User: I have a 65-residue minibinder against a DUF4304 domain-containing protein from Pseudomonadota.

Target: MEREKIDAALKEHVIPILRSMGFKGSPPHFRRNTGQQIDLITFQFDRHGGGFAIEVAVSPAEGVTMSWGEQIPPTKVVAAHLHPNKRIRLGAVMGGDHWFRYDNKGNSTTRFADTAREVQPYLSGEASDHWAKGPLPDTKSS

Starting design: SYFEYLSEDFEEFFDYLFRILERLERKYGKSAEITRDTRNYIKDSLAPYGLDYDRAYYDWRYYRR

Predicted structure:
């Protein structure tokens, strides 16, 4: 029930912005293939409801090769296929996490729309800044 | 389970990763570079969520589907 409401709010207030930026797909994964790189955004919904997190990354144009040899093609790559040090979670601070919560606004009738609209400045800000960096170099640290 | 705070897609992804790791351990051994690199990838993928590798692996083995 609440999952359907937050999905509808994202469809109204967030997805059109992603499409205007050139992203294709549907929740939970969107891709923007520029020909030079693949910009990635994933919505991670809390399994028990109440909120979601957003992860962004950049894939090389050819996709990614996982450490076990699997080649993930450009049409299937998602943010989780990038090493964690090449991804960011929108709104997170160093050493923390950030969830966009719709279960912490009391019984507000607009809580789903309010939560979806909280995402909007991150798309043009932190997410766009990350995508503009391009594919990040490999690291050997764990 | 320990993964209850992650999306369903993420829970399925870690299940797949642990199955890959066990296959690599059987094929190449626990100390092989490919096995160690994959284990470190899993550990590093858990860290941003505040999830401990040993607890996640124990939970996955206990509840595997």
């Amino acid at each position: 029930m609440e999952r359907e409401k937050i999905d509808a709010a994202l469809k109204e207030h967030v997805i059109p912005i992603l499409r205007s930026m050139g992203f294709k797909g549907s929740p939970p994964h969107f891709r923007r293939n520029t020909g030079q790189q693949i910009d990635l955004i994933t919505f991670q919904f809390d399994r028990h409801g109440g909120g979601f997190a957003i992860e962004v990354a950049v894939s090389p144009a050819e996709g990614v090769t996982m450490s076990w040899g699997e080649q993930i093609p450009p049409t299937k790559v998602v943010a989780a296929h990038l090493h964690p040090n090449k991804r960011i979670r929108l709104g997170a601070v160093m050493g923390g996490d950030h969830w966009f919560r719709y279960d912490n606004k009391g019984n507000s009738t607009t809580r789903f729309a309010d939560t979806a609209r909280e995402v909007q400045p991150y798309l043009s800000g932190e997410a766009s800044d990350h995508w503009a960096k391009g594919p990040l170099p490999d690291t050997k640290s764990s | 389970s320990y993964f209850e705070y992650l999306s369903e897609d993420f829970e399925e992804f870690f299940d797949y990763l642990f199955r890959i790791l066990e296959r690599l351990e059987r094929k190449y051994g626990k100390s092989a570079e490919i096995t160690r690199d994959t284990r470190n990838y899993i550990k590093d993928s858990l860290a941003p969520y505040g999830l401990d590798y040993d607890r996640a692996y124990y939970d996955w083995r206990y509840y595997r589907r």

How does the design sit?

Advisor: The structures and outcomes here are all computed, and none is measured. Two binder helices gather Tyr16, Leu17, Ile20, Ile34, Thr38 and Tyr41 around Trp68, on a target loop. The binder's Phe13, Tyr41 and Asp44 meet the target stretch from Ala80 to Pro84, while its opening loop runs along target Gln44, Phe45 and His48. Each mutant is compared with the parent sequence, meaning the best binder design so far.

User: What does p.Leu24Ser do, in the first helix?

Advisor: It scores below the parent sequence. Leu24 only grazes target Trp68, yet with serine no reliable pose emerges. The leucine may help hold the binder's helices together.

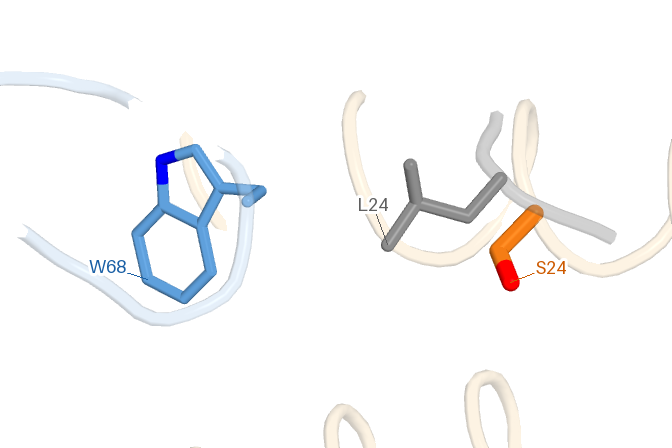
The p.Leu24Ser site beside target Trp68, with the old side chain gray, the new one orange and target residues blue. The close-ups each come from a single predicted structure, whose polar contacts are dashed; the text follows the consensus of the predictions, so the two can differ.

User: And p.Glu4Arg, in the opening loop?

Advisor: Predicted binding is about unchanged. Glu4 rests against target His48 and makes a backbone hydrogen bond to it. Arginine merely brushes target Arg47 and His48, so the glutamate's contacts appear dispensable.

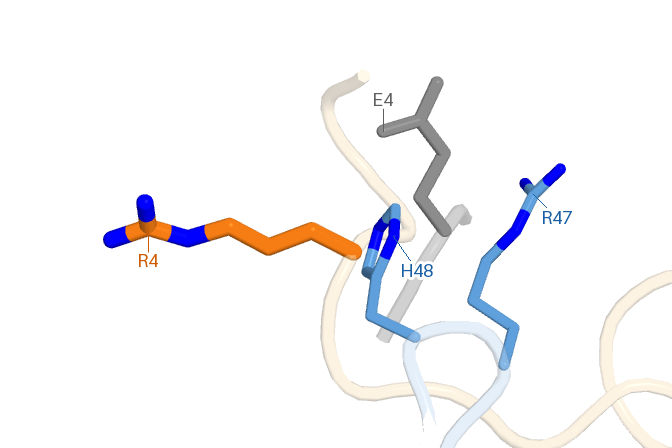
The p.Glu4Arg mutation with target Arg47 and His48.

User: What about p.Leu24Tyr?

Advisor: This is a poorer predicted binder. Leucine's light touch on target Trp68 gives way to an uncertain pose, perhaps because the position accommodates an aromatic ring badly.

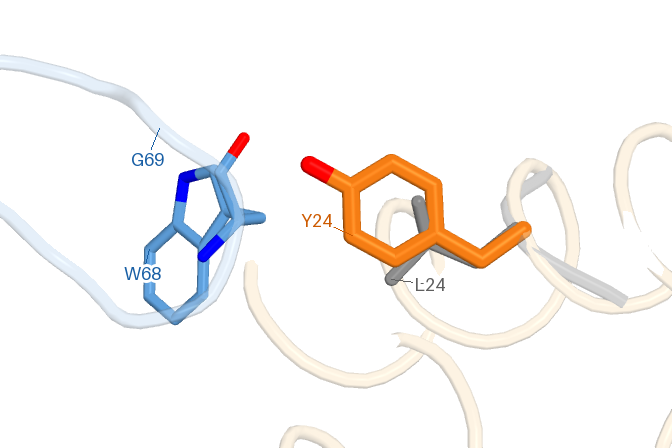
The p.Leu24Tyr mutant laid onto the parent's pose, with target Trp68 and Gly69.

User: How does p.Tyr16Trp fare, in the same helix?

Advisor: Predicted binding is weaker. Tyr16 lies against target Trp68 and hydrogen-bonds to target Glu70, whereas the mutant cannot be placed with confidence. Tryptophan is bulkier and lacks the hydroxyl, and either difference could matter.

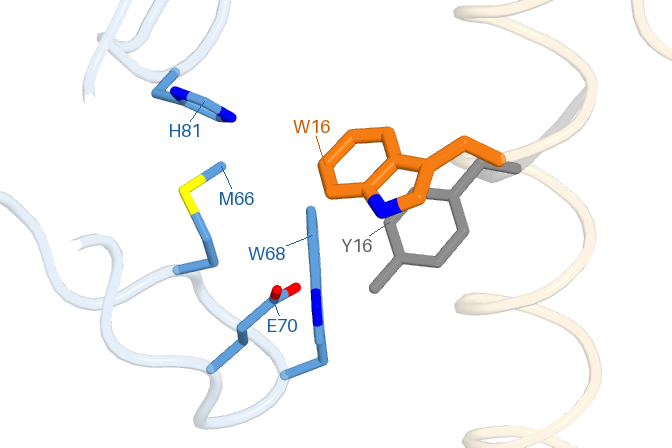
The p.Tyr16Trp mutant laid onto the parent's pose, with target Met66, Trp68, Glu70 and His81.

User: What if p.Tyr5Phe and p.Arg65Lys come together?

Advisor: The mutant scores level with the parent sequence. Both are conservative loop changes. Tyr5 skims target Asp46 and Trp99, phenylalanine makes no lasting contact, and neither residue at binder position 65 engages the target.

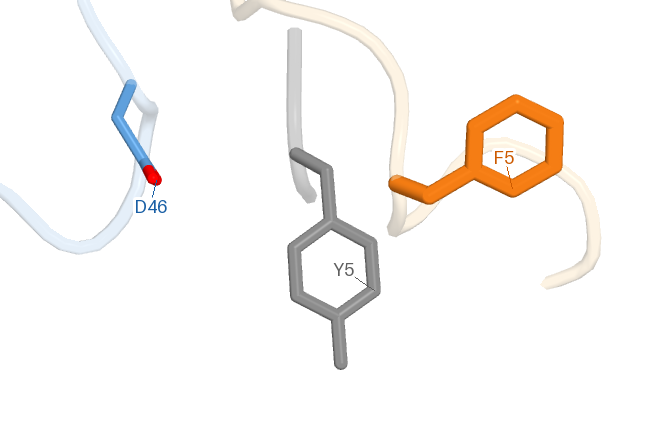
The p.Tyr5Phe mutation near target Asp46.

User: And p.Glu4Tyr with p.Phe10Gln?

Advisor: The pair scores above the parent sequence, and both are carried forward. Tyr4 leans on target His48. In the first helix, Gln10 hydrogen-bonds to Gln44 on a target strand, which phenylalanine hardly reaches. An amide plausibly suits that polar partner, but this mutant cannot separate the two contributions.

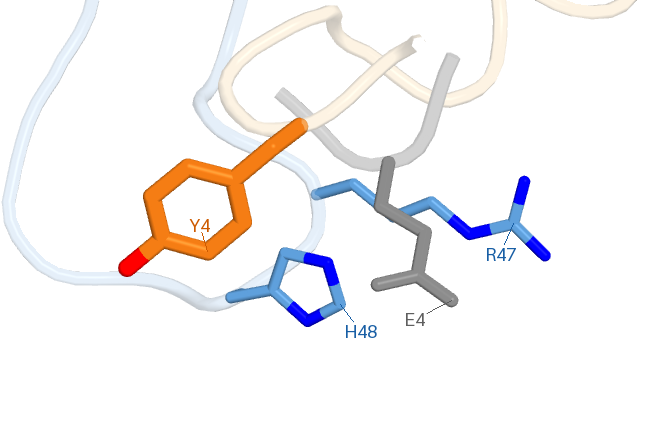
The p.Glu4Tyr mutation with target Arg47 and His48.

User: What happens with p.Phe13Ala, in the first helix?

Advisor: Predicted binding is far weaker, with no dependable pose. Phe13 covers Ala80 and His81 in a target helix, and a methyl group probably leaves that surface bare.

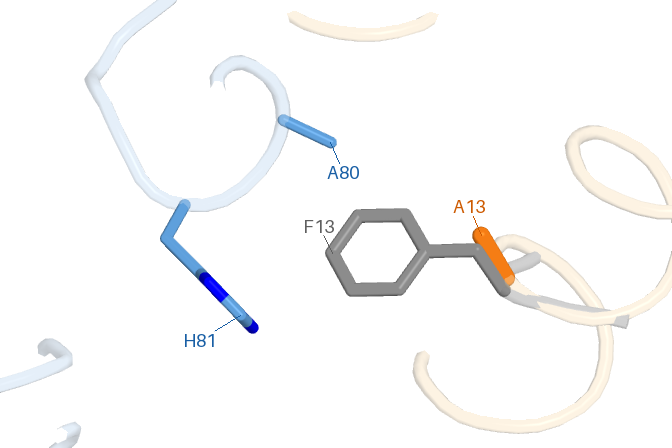
The p.Phe13Ala mutant laid onto the parent's pose, with target Ala80 and His81.

User: And p.Tyr41Phe, in the second helix?

Advisor: It is a far better predicted binder and becomes the parent sequence. Tyr41 contacts target Met66 and His83 and hydrogen-bonds to the backbone of target Ala80. Phenylalanine gives up that bond, keeps both contacts and adds target His81. The hydroxyl may cost more to bury than its bond repays, or may keep the ring from settling in.

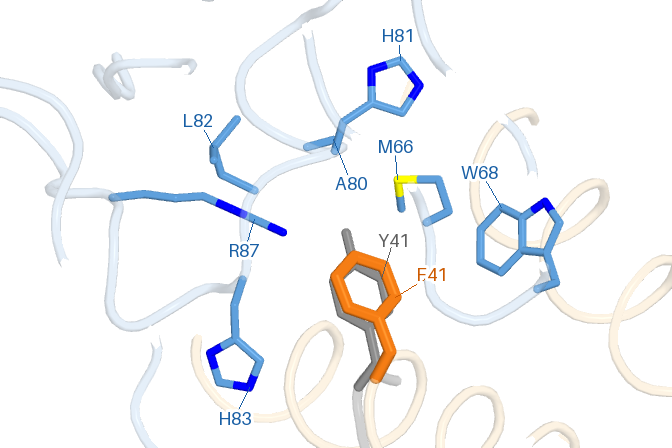
The p.Tyr41Phe mutation among target Met66, Trp68, Ala80, His81 and His83.

User: How does p.Leu24Lys compare?

Advisor: It scores below the new parent sequence. Leucine and lysine both lie against target Trp68, but binder Thr38 loses its hydrogen bond to target Ser67. Taken with serine and tyrosine, this suggests that position 24 prefers a nonpolar, aliphatic side chain.

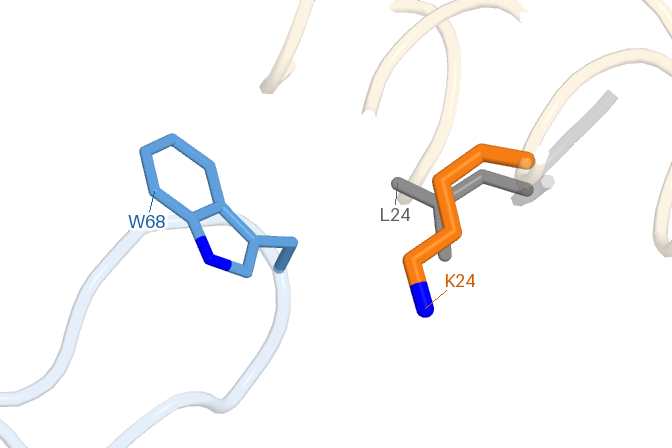
The p.Leu24Lys mutation beside target Trp68.

User: What does p.Thr38Asn do, in the second helix?

Advisor: It makes a much poorer predicted binder. Asparagine still touches target Trp68 but lacks threonine's hydrogen bond to target Ser67. Being polar is apparently not enough, and the exact placement of the hydroxyl seems to count.

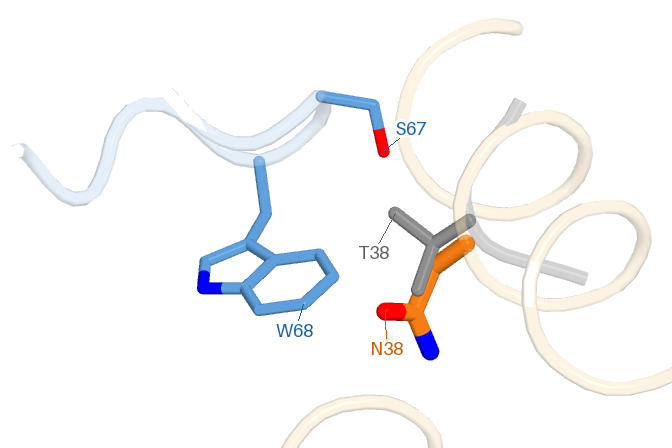
The p.Thr38Asn mutation with target Ser67 and Trp68.

User: And p.Ser45Tyr, further along that helix?

Advisor: Predicted binding weakens. Serine makes only glancing contact with target Pro84 and Arg87, while tyrosine presses on both and hydrogen-bonds to Arg87 and the target's Ala80 backbone. However, the pose shifts. Although some new contacts form, binder Tyr4 leaves target His48 and binder Tyr49 loses its bond to target Gln44. The local gains seem to cost fit elsewhere.

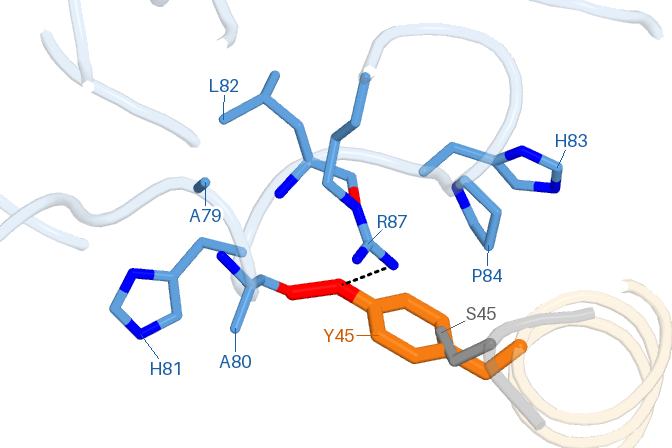
The p.Ser45Tyr mutation with target Ala80, Pro84 and Arg87.

User: What about p.Phe13Val?

Advisor: This mutant scores below the parent sequence. Valine keeps the contact with target Ala80 but no longer reaches target His81. The penalty is milder than alanine's, consistent with a need to span both residues.

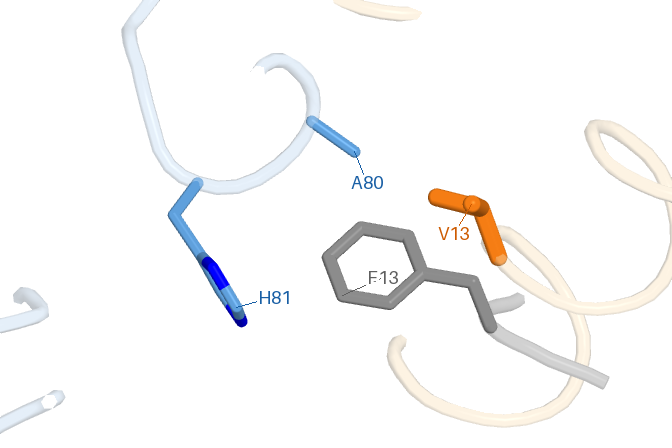
The p.Phe13Val mutation beside target Ala80 and His81.

User: Suppose p.Gln10Phe accompanies p.Ser45Tyr?

Advisor: Predicted binding is much weaker. In the parent sequence, Gln10 sits against target Gln44 and Ser45 lies near target Pro84 and Arg87, but the mutant has no trustworthy pose. Since p.Ser45Tyr alone costs less, Gln10 probably helps, at least in this combination.

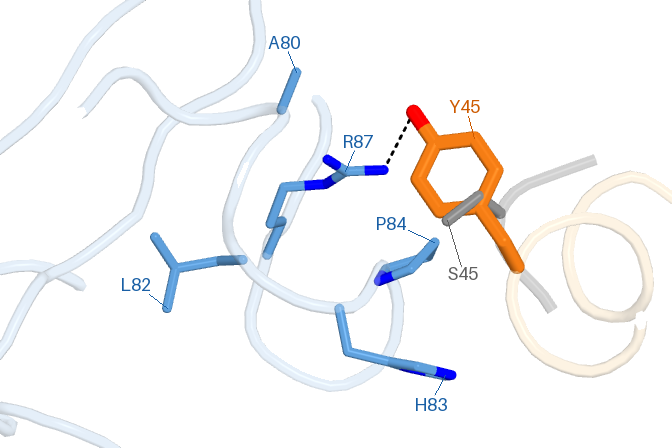
The p.Ser45Tyr mutation of the double mutant, with target Ala80, His83, Pro84 and Arg87.

User: How does p.Tyr49Arg do, in the second helix?

Advisor: It scores about the same. Tyrosine hydrogen-bonds to target Gln44 and rests on target Arg89, while arginine loses these contacts and brings a like charge close to Arg89. The contacts do not explain why this is tolerated.

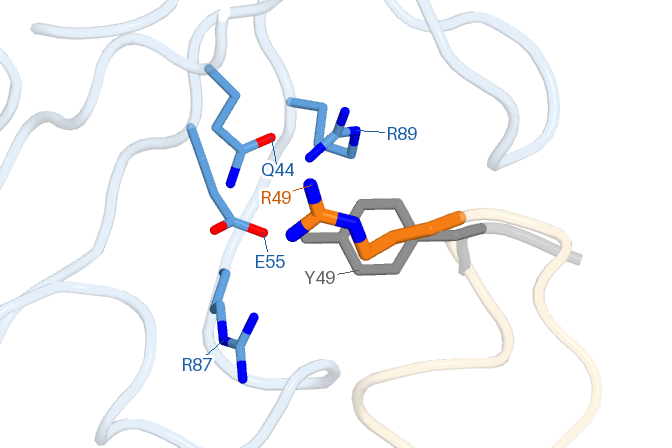
The p.Tyr49Arg mutation with target Gln44, Glu55, Arg87 and Arg89.

User: And p.Phe13Tyr together with p.Ile34Ser?

Advisor: Predicted binding holds steady. Tyr13 preserves the ring's contacts with target Ala80 and His81 and adds a hydrogen bond to the Ala80 backbone. In the second helix, Ser34 gives up isoleucine's contact with target Trp68 and just grazes target Ser67. A gain may offset a loss, or both may be neutral.

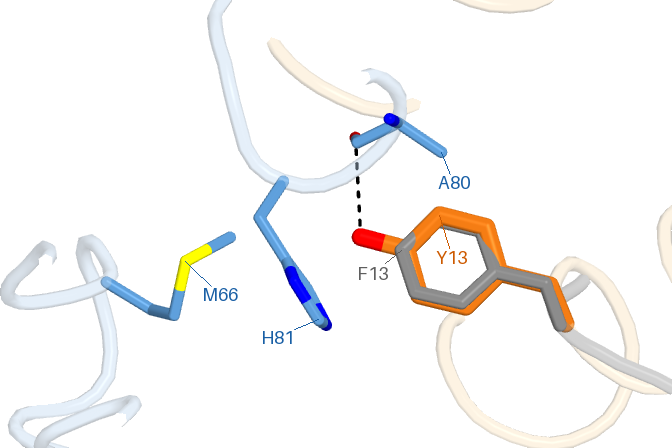
The p.Phe13Tyr mutation with target Met66, Ala80 and His81.

User: What does p.Pro48Ala do?

Advisor: Predicted binding is stronger, and the mutation joins the parent sequence. Both residues touch target Pro84, but neighboring binder Tyr49 now meets target Glu55 and hydrogen-bonds to it, and binder Ser7 gains contact with target Gln44. Proline cannot donate a backbone hydrogen bond, so alanine may let the second helix form more regularly.

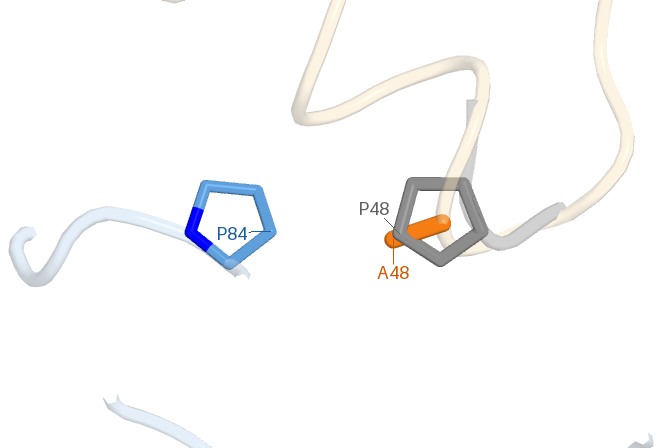
The p.Pro48Ala mutation beside target Pro84.

User: And p.Phe41Val?

Advisor: It scores far below the parent sequence. Phe41 nestles among target Met66, His81, Leu82 and His83, whereas valine scarcely reaches target Ser67 and His83. The short side chain probably leaves this hollow unfilled.

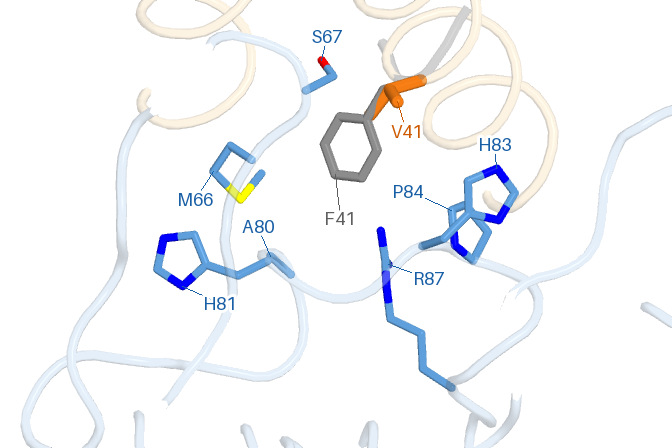
The p.Phe41Val mutation among target Met66, Ser67, His81 and His83.

User: What about p.Ile20Met, in the first helix?

Advisor: The two are comparable predicted binders. Methionine lies against target Trp68 as isoleucine does, suggesting some freedom of hydrophobic shape here.

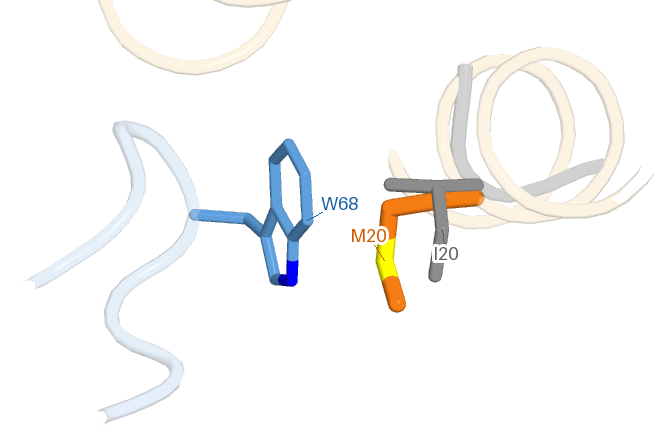
The p.Ile20Met mutation beside target Trp68.

User: And p.Gln10Arg with p.Glu11His?

Advisor: Predicted binding changes little. Arg10 keeps contact with target Gln44 and adds a salt bridge to target Asp97, but approaches the like-charged target Arg89. His11 touches target Arg47 without glutamate's salt bridge. These changes may cancel.

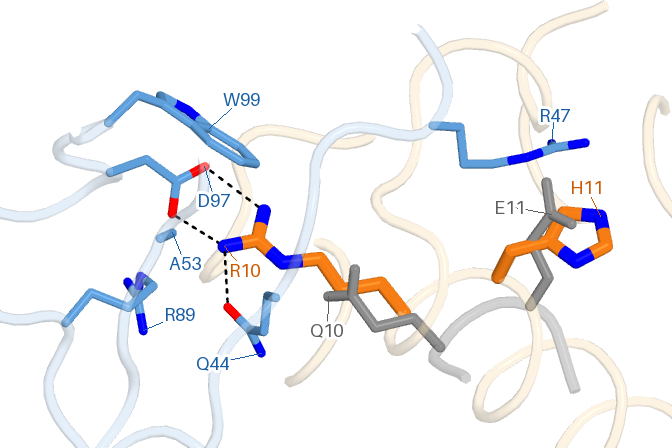
The p.Gln10Arg and p.Glu11His mutations with target Gln44, Arg47, Arg89, Asp97 and Trp99.

User: Which design is best overall?

Advisor: The one carrying p.Glu4Tyr, p.Phe10Gln, p.Tyr41Phe and p.Pro48Ala. It scores far above the start, and its interface is confidently predicted.

Final design: SYFYYLSEDQEEFFDYLFRILERLERKYGKSAEITRDTRNFIKDSLAAYGLDYDRAYYDWRYYRR

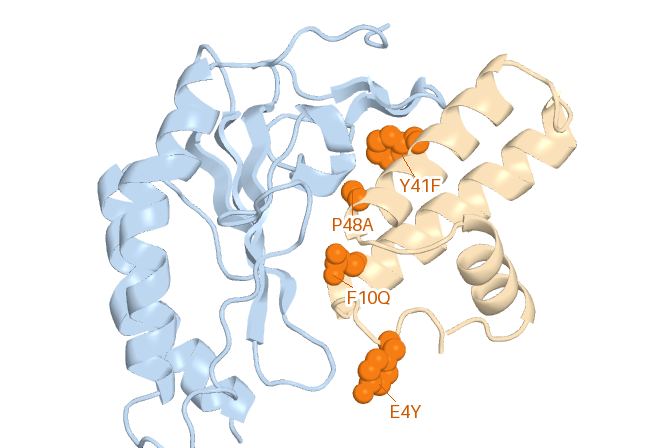
The final complex, with the target pale blue, the binder pale orange and side chains that differ from the start as orange spheres.

User: What does this target want from a binder?

Advisor: The predictions favor two aromatic rings against the target stretch from Ala80 to His83. At binder position 41, phenylalanine does much better than tyrosine or valine, and position 13 needs a ring that spans target Ala80 and His81. Around target Trp68, they favor a hydrophobic rim that includes binder Leu24, with some latitude at position 20. Two binder hydroxyls flank that rim, Thr38 bonding to target Ser67 and Tyr16 to target Glu70.

They also favor alanine over proline at binder position 48, and Tyr4 with Gln10 as a pair. Avoid shrinking the two rings, replacing Thr38 with asparagine, enlarging Tyr16, or putting polar or charged residues at position 24. Keep position 45 small, since a bulky residue there can add contacts yet shift the pose and weaken predicted binding.